Engineer: The target is an acyl carrier protein from the Bacteroidota/Chlorobiota group: MSTIINRDSLLELLSTRLQLLEIEKGDVDTEQSLFEQGILDSLSFLEFAVEIEGKYDIELDFSELEPTEFNSIEKLSKIIENAN

The starting binder is an antibody Fv: VH: DVQLQESGPSLVKPSQTLSLTCSVTGDSLTNGQWSWIRKFPGNRLEYMGFVYTSRIRFYNPSLKSRISITRDTSKNQYYLDLNSVTTEDTATYYCANLVNGYWGQGTLVTVSA VL: DIVLTQSPATLSVTPGNSVSLSCRASQSVFNVLHWYQQKSHESPRLLIKYASTLESGIPSRFSGSGSGTDFTLSINSVETEDFGMYFCQQGDFFPHTFGGGTKLEIK

A model of the two together, with the target as the first chain:
């Protein structure tokens, strides 16, 4: 339930970048890697992670995660849900 | 001008912890991605990990729980700790900011009994 | 991990001639591919960022091209100071990875 709400919030945080890439929110695959979709690279992901921390008031530490555990909207939503 | 300088021991015994310091001048650690990279004999480069902002960090899975990268913004320094070293950890260690292309001079660390 | 394969491993050239160095990625890195030069006893020096953007202070005889999986560094009219190692590096996905390098040496 909160995962669905957080998905829309995460897509909203990406809206400026999606606009620059000329990608519609509805065309984002929320289960596929944001990196493989060309939406994020390693630097822009770090910037996005900072925005997530601010919006949800949480701490993110990826040192214990494999990259495939945090690379999609769906996976990030679950990480945020579990941190709240 | 931004300068990065590695410091620490040049010789470490197997099973000990390798500890290095990177001193940064000309830029603040609160800006950007601060990394450790090592170059093995034979010119193979390995990205070890980074610290970014106060809380975000990433370690290469190949180094798992052996690695820790920390920082002290008041000294404008960041650090590498690599636990349980073996002779295979012998390399030239660089601190770097790859986004801006800043590299230290590199420091050779030899792991030998 | 994304594997970067550089070819050739060694390239012998007479100063004044032009060369091209290849970097091939195991999956698309889009344009997030960078080129470094490393001379003996020096640290790496960034030449080209994001496939084709020349770094400030780098001579215009260096240029980069490519996207996706195939990338090229070109040196027009090689000078004696250009000899050394050249590495490509991807910053698209974690961990960042480097190619095995191309050694540019005098013929």
């Amino acid at each position: 339930m909160s995962t669905i709400i957080n998905r829309d919030s995460l897509l909203e945080l990406l809206s400026t970048r999606l606009q620059l890439l000329e990608i519609e929110k509805g065309d984002v695959d929320t289960e596929q890697s944001l990196f493989e979709q060309g939406i994020l690279d390693s630097l822009s992901f770090l910037e996005f992670a900072v925005e997530i921390e601010g919006k949800y008031d949480i701490e993110l530490d990826f040192s214990e995660l494999e990259p495939t555990e945090f690379n999609s909207i769906e996976k990030l939503s679950k990480i945020i849900e579990n941190a709240n | 001008d931004v300068q990065l300088q590695e410091s620490g021991p040049s010789l470490v015994k197997p099973s000990q912890t390798l500890s290095l310091t990177c001193s940064v001048t000309g830029d603040s650690l609160t800006n950007g991605q601060w990394s450790w990279i090592r170059k093995f004999p034979g010119n193979r480069l390995e990205y070890m990990g980074f610290v970014y902002t106060s809380r975000i960090r990433f370690y290469n899975p190949s180094l798992k729980s052996r690695i820790s990268i920390t920082r002290d913004t008041s000294k404008n320094q960041y650090y590498l700790d690599l636990n349980s070293v073996t002779t295979e950890d012998t390399a030239t260690y660089y601190c770097a900011n790859l986004v801006n292309g800043y590299w230290g001079q590199g420091t050779l660390v030899t792991v030998s009994a | 991990d994304i594997v970067l394969t550089q070819s050739p491993a060694t390239l012998s050239v007479t100063p004044g001639n032009s060369v091209s160095l290849s970097c091939r990625a195991s999956q698309s890195v889009f344009n997030v591919l960078h080129w470094y030069q490393q001379k003996s006893h020096e640290s790496p020096r960034l030449l080209i960022k994001y496939a084709s953007t020349l770094e400030s202070g780098i001579p215009s005889r260096f240029s980069g091209s490519g996207s996706g999986t195939d990338f090229t560094l070109s040196i027009n009219s090689v000078e004696t100071e250009d000899f050394g190692m050249y590495f490509c590096q991807q910053g698209d996905f974690f961990p960042h990875t480097f190619g095995g390098g191309t050694k540019l040496e005098i013929k």

Where does it sit?

Analyst: On a largely helical surface, where hydrophobic residues such as Phe35, Phe45, Leu46, Val50 and Phe62 lie among acidic ones such as Asp41, Glu53 and Glu59. Binder residues carry HC or LC, for heavy or light chain, and the rest are the target's. Numbering is sequential along each chain. All structures and binding changes here are computed, not measured in a lab. Each trial is compared with the template, the best design so far.

Engineer: LC Phe94, in CDR-L3, packs against Phe35, Ser42, Phe45, Pro67 and Phe70. Would LC p.Phe94Met tighten or loosen the predicted grip?

Analyst: Loosen it greatly, leaving no reliable pose. Methionine is hydrophobic, but a flexible chain probably cannot replace a flat ring among three target phenylalanines.

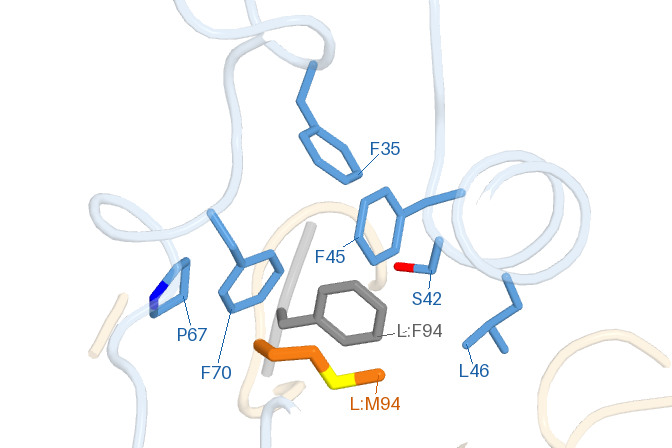
LC p.Phe94Met near Phe35, Phe45 and Phe70, with the old side chain gray, the new one orange and target residues blue. Throughout, dashed lines are the polar contacts of just the one model drawn; some don't hold up in repeat predictions, and the text doesn't count them.

Engineer: LC Phe30, in CDR-L1, touches Gly38, and LC Gly91 hydrogen-bonds to Ser42 through its backbone. Could LC p.Phe30His/p.Gly91Ser cost some grip?

Analyst: No, the predicted grip tightens, and this becomes the template. Both positions keep their contacts. Elsewhere, HC Ile56 reaches Leu60, HC Arg57 gains a backbone bond with Phe62, and LC Phe93 trades Pro67 for Glu36. The binder may seat better, but neither mutation can be credited alone.

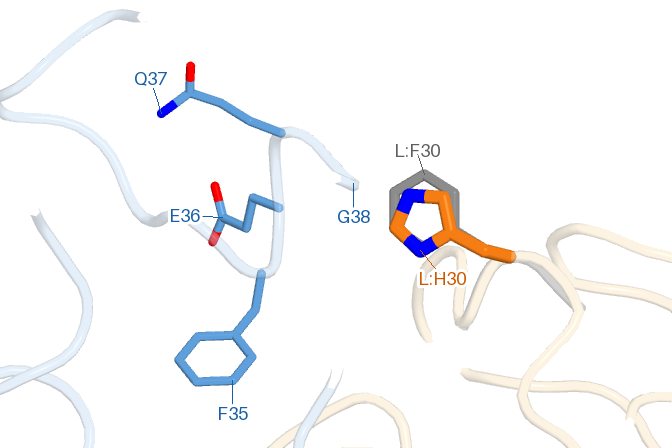
LC p.Phe30His beside Glu36, Gln37 and Gly38.

Engineer: HC Arg55, in CDR-H2, forms a salt bridge with Glu59 in this template. Rate HC p.Arg55Ser as a change to binding.

Analyst: Highly beneficial, the prediction says, so it is carried forward. Serine still touches Glu59 and hydrogen-bonds to Glu53, while HC Ile56 gains a backbone bond with Leu60. The shorter side chain probably lets the loop settle closer, outweighing the lost salt bridge.

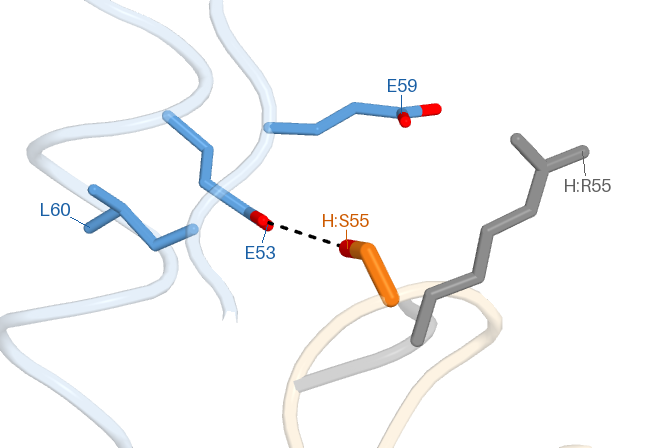
HC p.Arg55Ser with Glu53, Glu59 and Leu60.

Engineer: LC Phe93 rests against Phe35 and Glu36. How does LC p.Phe93Glu stack up against the template?

Analyst: Roughly level in predicted binding, so the template stays. Glutamate keeps the Phe35 contact and loses Glu36, suggesting that this ring adds little.

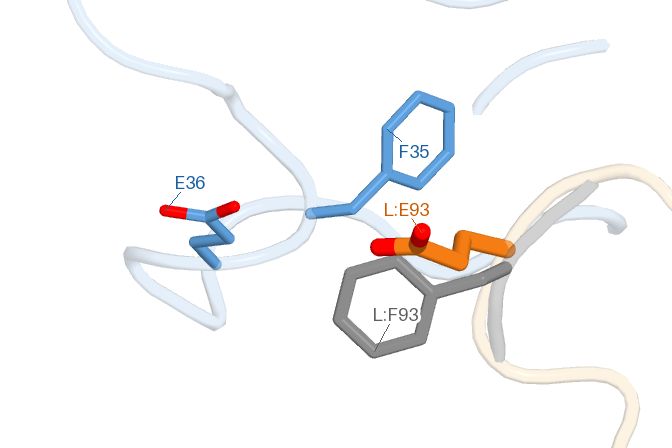
LC p.Phe93Glu beside Phe35 and Glu36.

Engineer: HC Ile56 nestles among Ala49, Val50, Glu53, Leu60 and Phe62. Would HC p.Ile56Phe strengthen or weaken the hold?

Analyst: Weaken it sharply, with no dependable pose predicted. The pocket seems to fit a compact, branched side chain, and a ring may be too bulky.

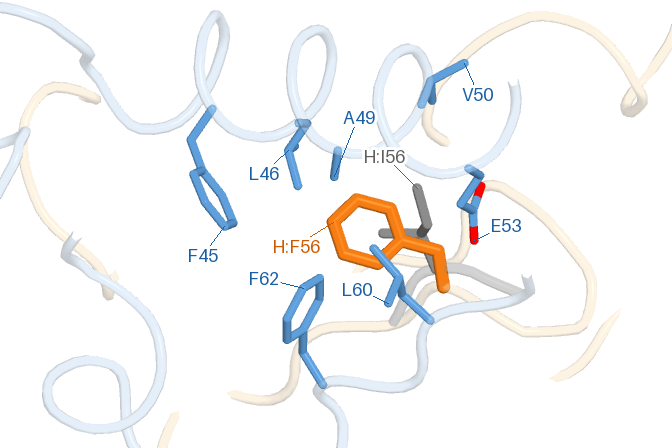
HC p.Ile56Phe among Ala49, Val50, Leu60 and Phe62.

Engineer: That isoleucine's contacts include the acidic Glu53. Could HC p.Ile56Lys cost the binder some grip?

Analyst: Yes, the predicted grip loosens greatly, and the pose becomes uncertain. Even with Glu53 nearby, lysine would probably bury a charge among hydrophobic groups. Shape and polarity both appear to matter.

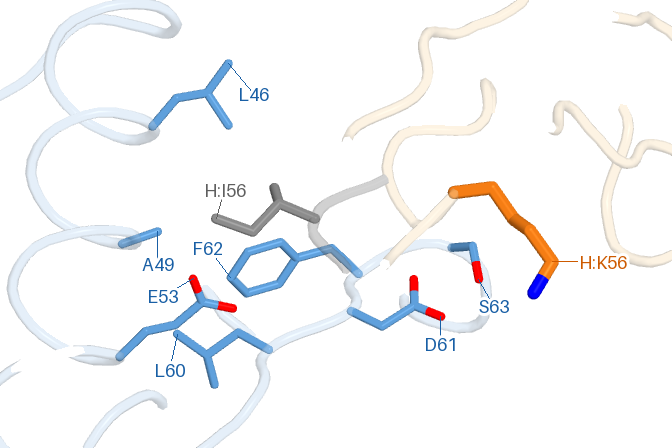
HC p.Ile56Lys laid onto the template's pose, near Glu53, Leu60 and Phe62.

Engineer: HC Arg57 has a salt bridge with Asp61 and backbone bonds with Phe62 and Ser63. LC Asp92 bonds to Ser42, backbone to backbone. Rate HC p.Arg57Gln/LC p.Asp92Pro.

Analyst: Very harmful in the prediction, which finds no convincing pose. Glutamine cannot form a salt bridge, while proline lacks a backbone NH and restricts the loop. Either could be responsible.

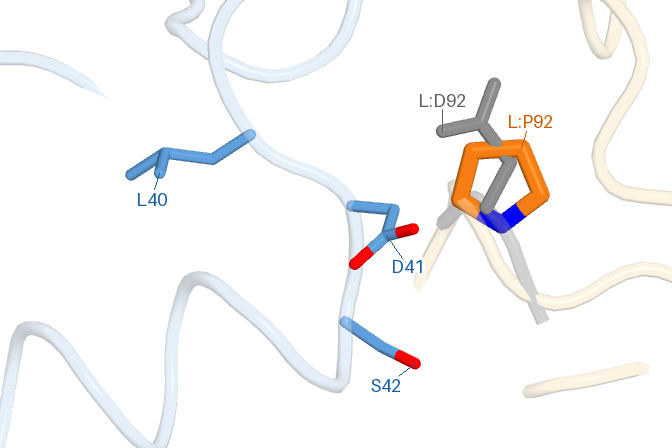
LC p.Asp92Pro laid onto the template's pose, by Leu40, Asp41 and Ser42.

Engineer: LC Pro95 only grazes Pro67. How does LC p.Pro95Phe compare with the template?

Analyst: Far behind it on predicted binding. Phenylalanine finds no consistent contact. LC Phe94 also loses Pro67, LC Phe93 loses Glu36, and HC Pro61 loses Glu66. The proline probably shapes CDR-L3 so that its neighbours can reach the target.

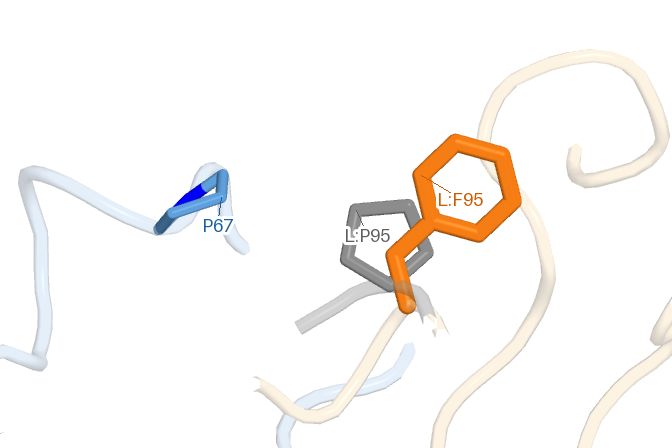
LC p.Pro95Phe near Pro67.

Engineer: HC Phe58 lies against Pro67 and Phe70, and the LC Ser91 backbone bonds to Ser42. Would HC p.Phe58Met/LC p.Ser91Asn tighten or loosen the grip?

Analyst: The modelled grip loosens greatly. Methionine keeps Phe70 but swaps Pro67 for Phe62. Asparagine preserves the Ser42 bonds, while LC Phe94 loses a contact it has with Leu46 in the template. Losing the ring or crowding CDR-L3 could each explain it.

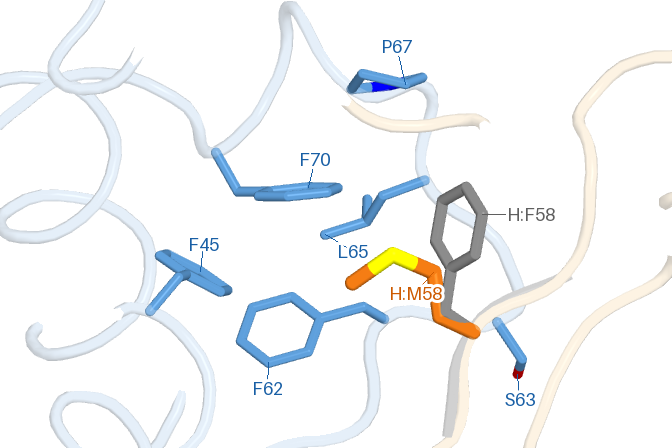
HC p.Phe58Met near Phe62, Pro67 and Phe70.

Engineer: HC Tyr52 covers Leu46 and Val50, while HC Ser55 bonds to Glu53 and touches Glu59. Could HC p.Tyr52Phe/p.Ser55Arg weaken the hold?

Analyst: Yes, predicted binding falls steeply. Phenylalanine keeps the same partners, and arginine regains the Glu59 salt bridge but drops the Glu53 bond. Undoing the earlier serine gain is the likely cause, though the missing tyrosine hydroxyl may contribute.

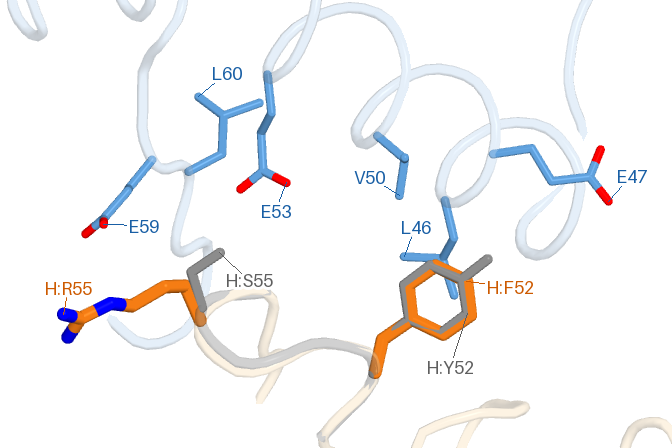
HC p.Tyr52Phe/p.Ser55Arg with Leu46, Val50, Glu53 and Glu59.

Engineer: HC Arg57 pairs with Asp61, and LC Phe94 sits in the cluster of Phe35, Phe45 and Phe70. Rate HC p.Arg57Lys/LC p.Phe94Leu.

Analyst: Strongly harmful by prediction, with no trustworthy pose. Lysine keeps the charge, whereas leucine removes the ring. The methionine result makes me suspect LC position 94, but this trial cannot separate them.

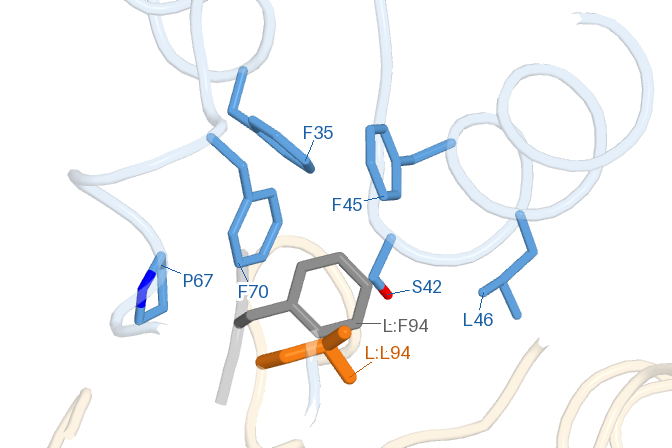
LC p.Phe94Leu among Phe35, Phe45, Leu46 and Phe70.

Engineer: HC Tyr59 touches only Ser63. Where does HC p.Tyr59Gln stand against the template?

Analyst: Far behind in predicted binding, and without a settled pose. That one modest contact does not explain so large a drop.

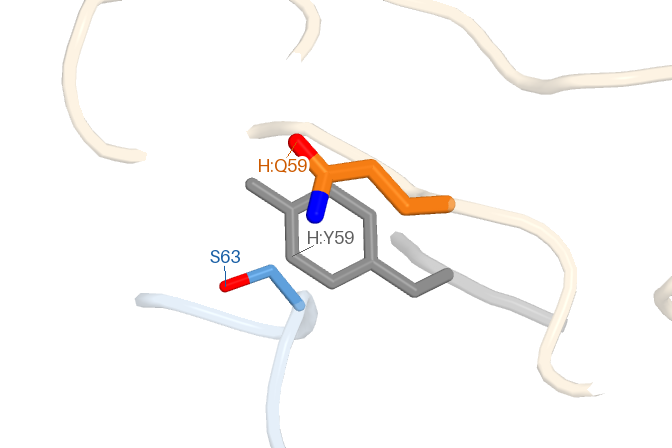
HC p.Tyr59Gln beside Ser63.

Engineer: Take HC Tyr59 at Ser63 together with LC Phe94 in its aromatic cluster. Would HC p.Tyr59Phe/LC p.Phe94Met tighten or loosen things?

Analyst: A much looser grip is predicted, with no reliable pose. The methionine has a similar effect alone on the starting design, so this says little about the tyrosine's hydroxyl.

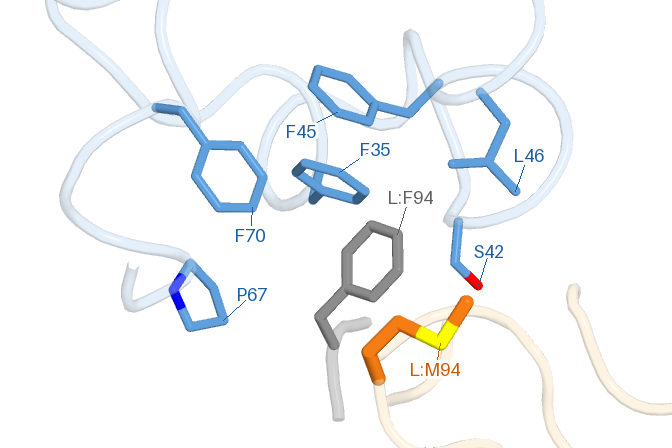
LC p.Phe94Met with Phe35, Phe45, Pro67 and Phe70.

Engineer: LC Asp92 contacts Ser42 through its backbone only. Could LC p.Asp92Asn cost some grip?

Analyst: No, the predicted grip tightens, giving a new template. Asparagine keeps that bond and adds one to the Phe35 backbone. LC His30 now bonds to the backbones of Phe35 and Glu36, although HC Arg57 loses its Asp61 salt bridge. An amide can donate a hydrogen bond where aspartate cannot, and shedding a negative charge probably suits this acidic neighbourhood.

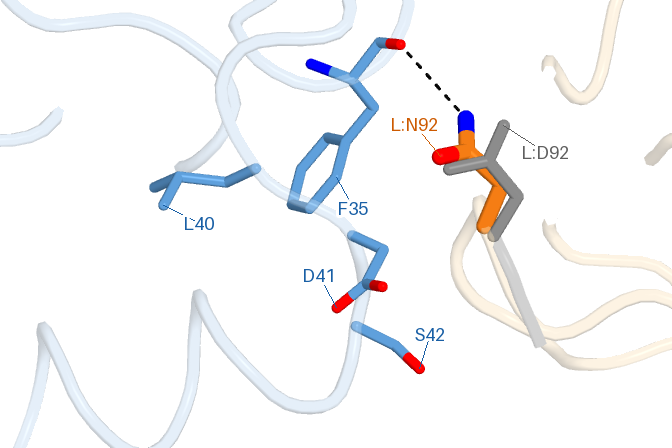
LC p.Asp92Asn with Phe35, Asp41 and Ser42.

Engineer: Besides those backbone bonds, LC His30 touches Gly38. Rate LC p.His30Tyr.

Analyst: Neutral for predicted binding, so histidine stays. Tyrosine bonds to the backbones of Glu36 and Gly38 and leans on both. LC Asn92 reaches Asp41, and the Asp61 salt bridge returns. Either polar ring seems able to serve here.

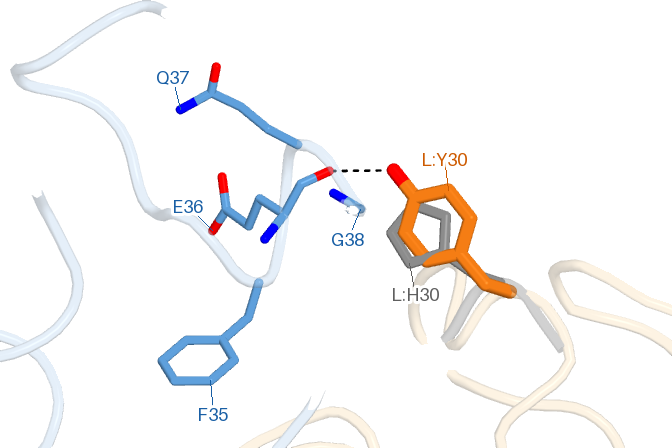
LC p.His30Tyr beside Phe35, Glu36 and Gly38.

Engineer: HC Tyr59 still rests on Ser63. How does HC p.Tyr59Ser stack up against the template?

Analyst: About level in the prediction, and it is not adopted. Serine keeps the Ser63 contact, and HC Arg57 regains Asp61. The ring therefore looks dispensable here. Why glutamine fares so differently, on an earlier template, remains unclear.

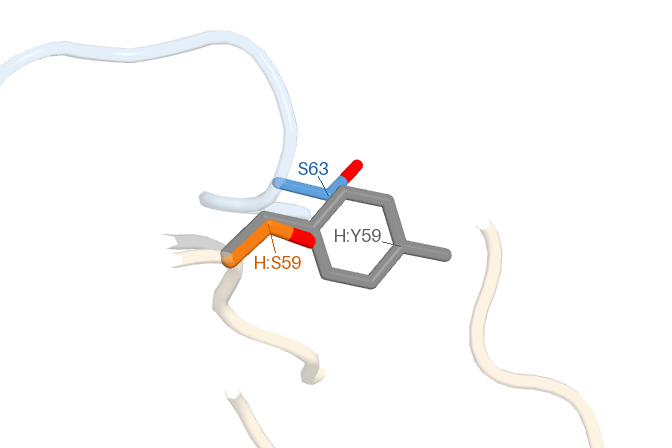
HC p.Tyr59Ser next to Ser63.

Engineer: HC Phe58 meets Pro67 and Phe70, and LC Phe93 meets Phe35 and Glu36. Would HC p.Phe58Gly/LC p.Phe93Leu firm up or loosen the hold?

Analyst: Loosen it greatly, with no credible pose predicted. LC position 93 tolerates glutamate, so glycine is the likelier cause, removing packing and making CDR-H2 more flexible. It is never tested alone, though.

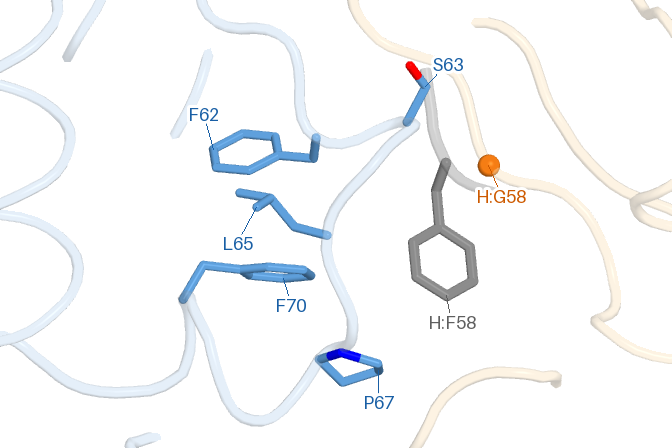
HC p.Phe58Gly near Phe62, Pro67 and Phe70.

Engineer: LC Phe94 contacts Phe35, Ser42, Phe45, Leu46, Pro67 and Phe70. Could LC p.Phe94Gly cost some grip?

Analyst: Yes, predicted binding drops heavily and no firm pose emerges. Glycine presumably leaves the hydrophobic pocket empty.

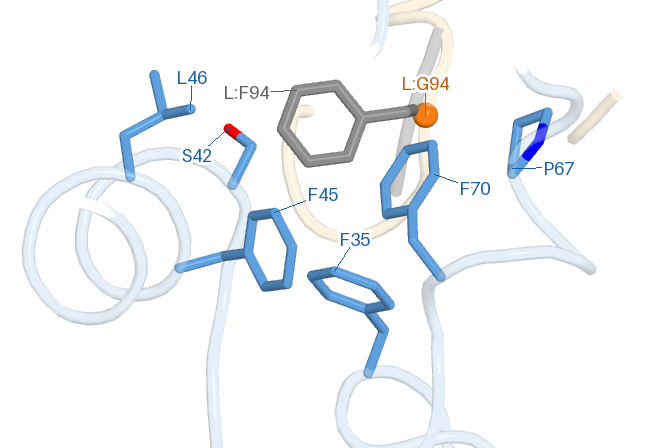
LC p.Phe94Gly laid onto the template's pose, among Phe35, Phe45 and Phe70.

Engineer: Which design is best overall?

Analyst: The one carrying HC p.Arg55Ser and LC p.Phe30His/p.Gly91Ser/p.Asp92Asn. Its modelled interface is confident, and its predicted binding is far better than at the start.

Its sequence is: VH: DVQLQESGPSLVKPSQTLSLTCSVTGDSLTNGQWSWIRKFPGNRLEYMGFVYTSSIRFYNPSLKSRISITRDTSKNQYYLDLNSVTTEDTATYYCANLVNGYWGQGTLVTVSA VL: DIVLTQSPATLSVTPGNSVSLSCRASQSVHNVLHWYQQKSHESPRLLIKYASTLESGIPSRFSGSGSGTDFTLSINSVETEDFGMYFCQQSNFFPHTFGGGTKLEIK

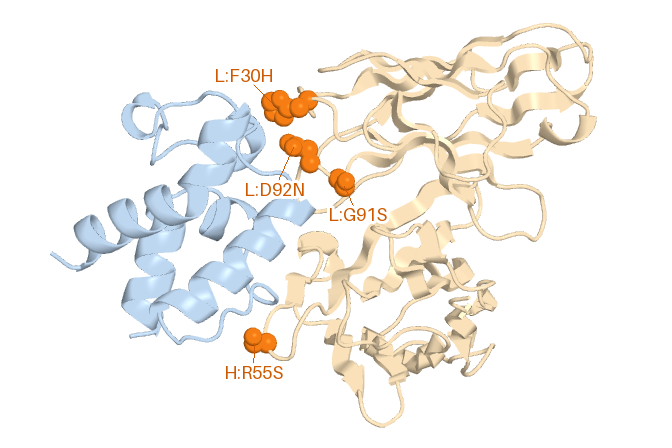
The whole final complex, with the target pale blue, the binder pale orange and side chains that differ from the start as orange spheres.

Engineer: So what does this target want from a binder?

Analyst: The predictions favor two hydrophobic anchors: phenylalanine at LC 94, among Phe35, Phe45 and Phe70, and compact isoleucine at HC 56, between Val50, Leu60 and Phe62. Proline at LC 95 seems to support the first. HC Phe58 also looks worth keeping, though that evidence comes only from paired mutations.

Around the anchors, they favor hydrogen bonding: serine at HC 55 for Glu53, asparagine at LC 92 for the Phe35 backbone, and histidine or tyrosine at LC 30. Backbone bonds from HC 56 and 57 and LC 91 and 92 help hold the loops against the target. LC 93 tolerates glutamate and HC 59 serine, but glutamine at HC 59 is disfavored.

They argue against removing the LC 94 ring, putting bulk or charge at HC 56, and replacing LC Pro95 just because it makes little contact. Acidic as the target is, neither arginine at HC 55 nor lysine at HC 56 is favored, so close fit appears to count for more than positive charge.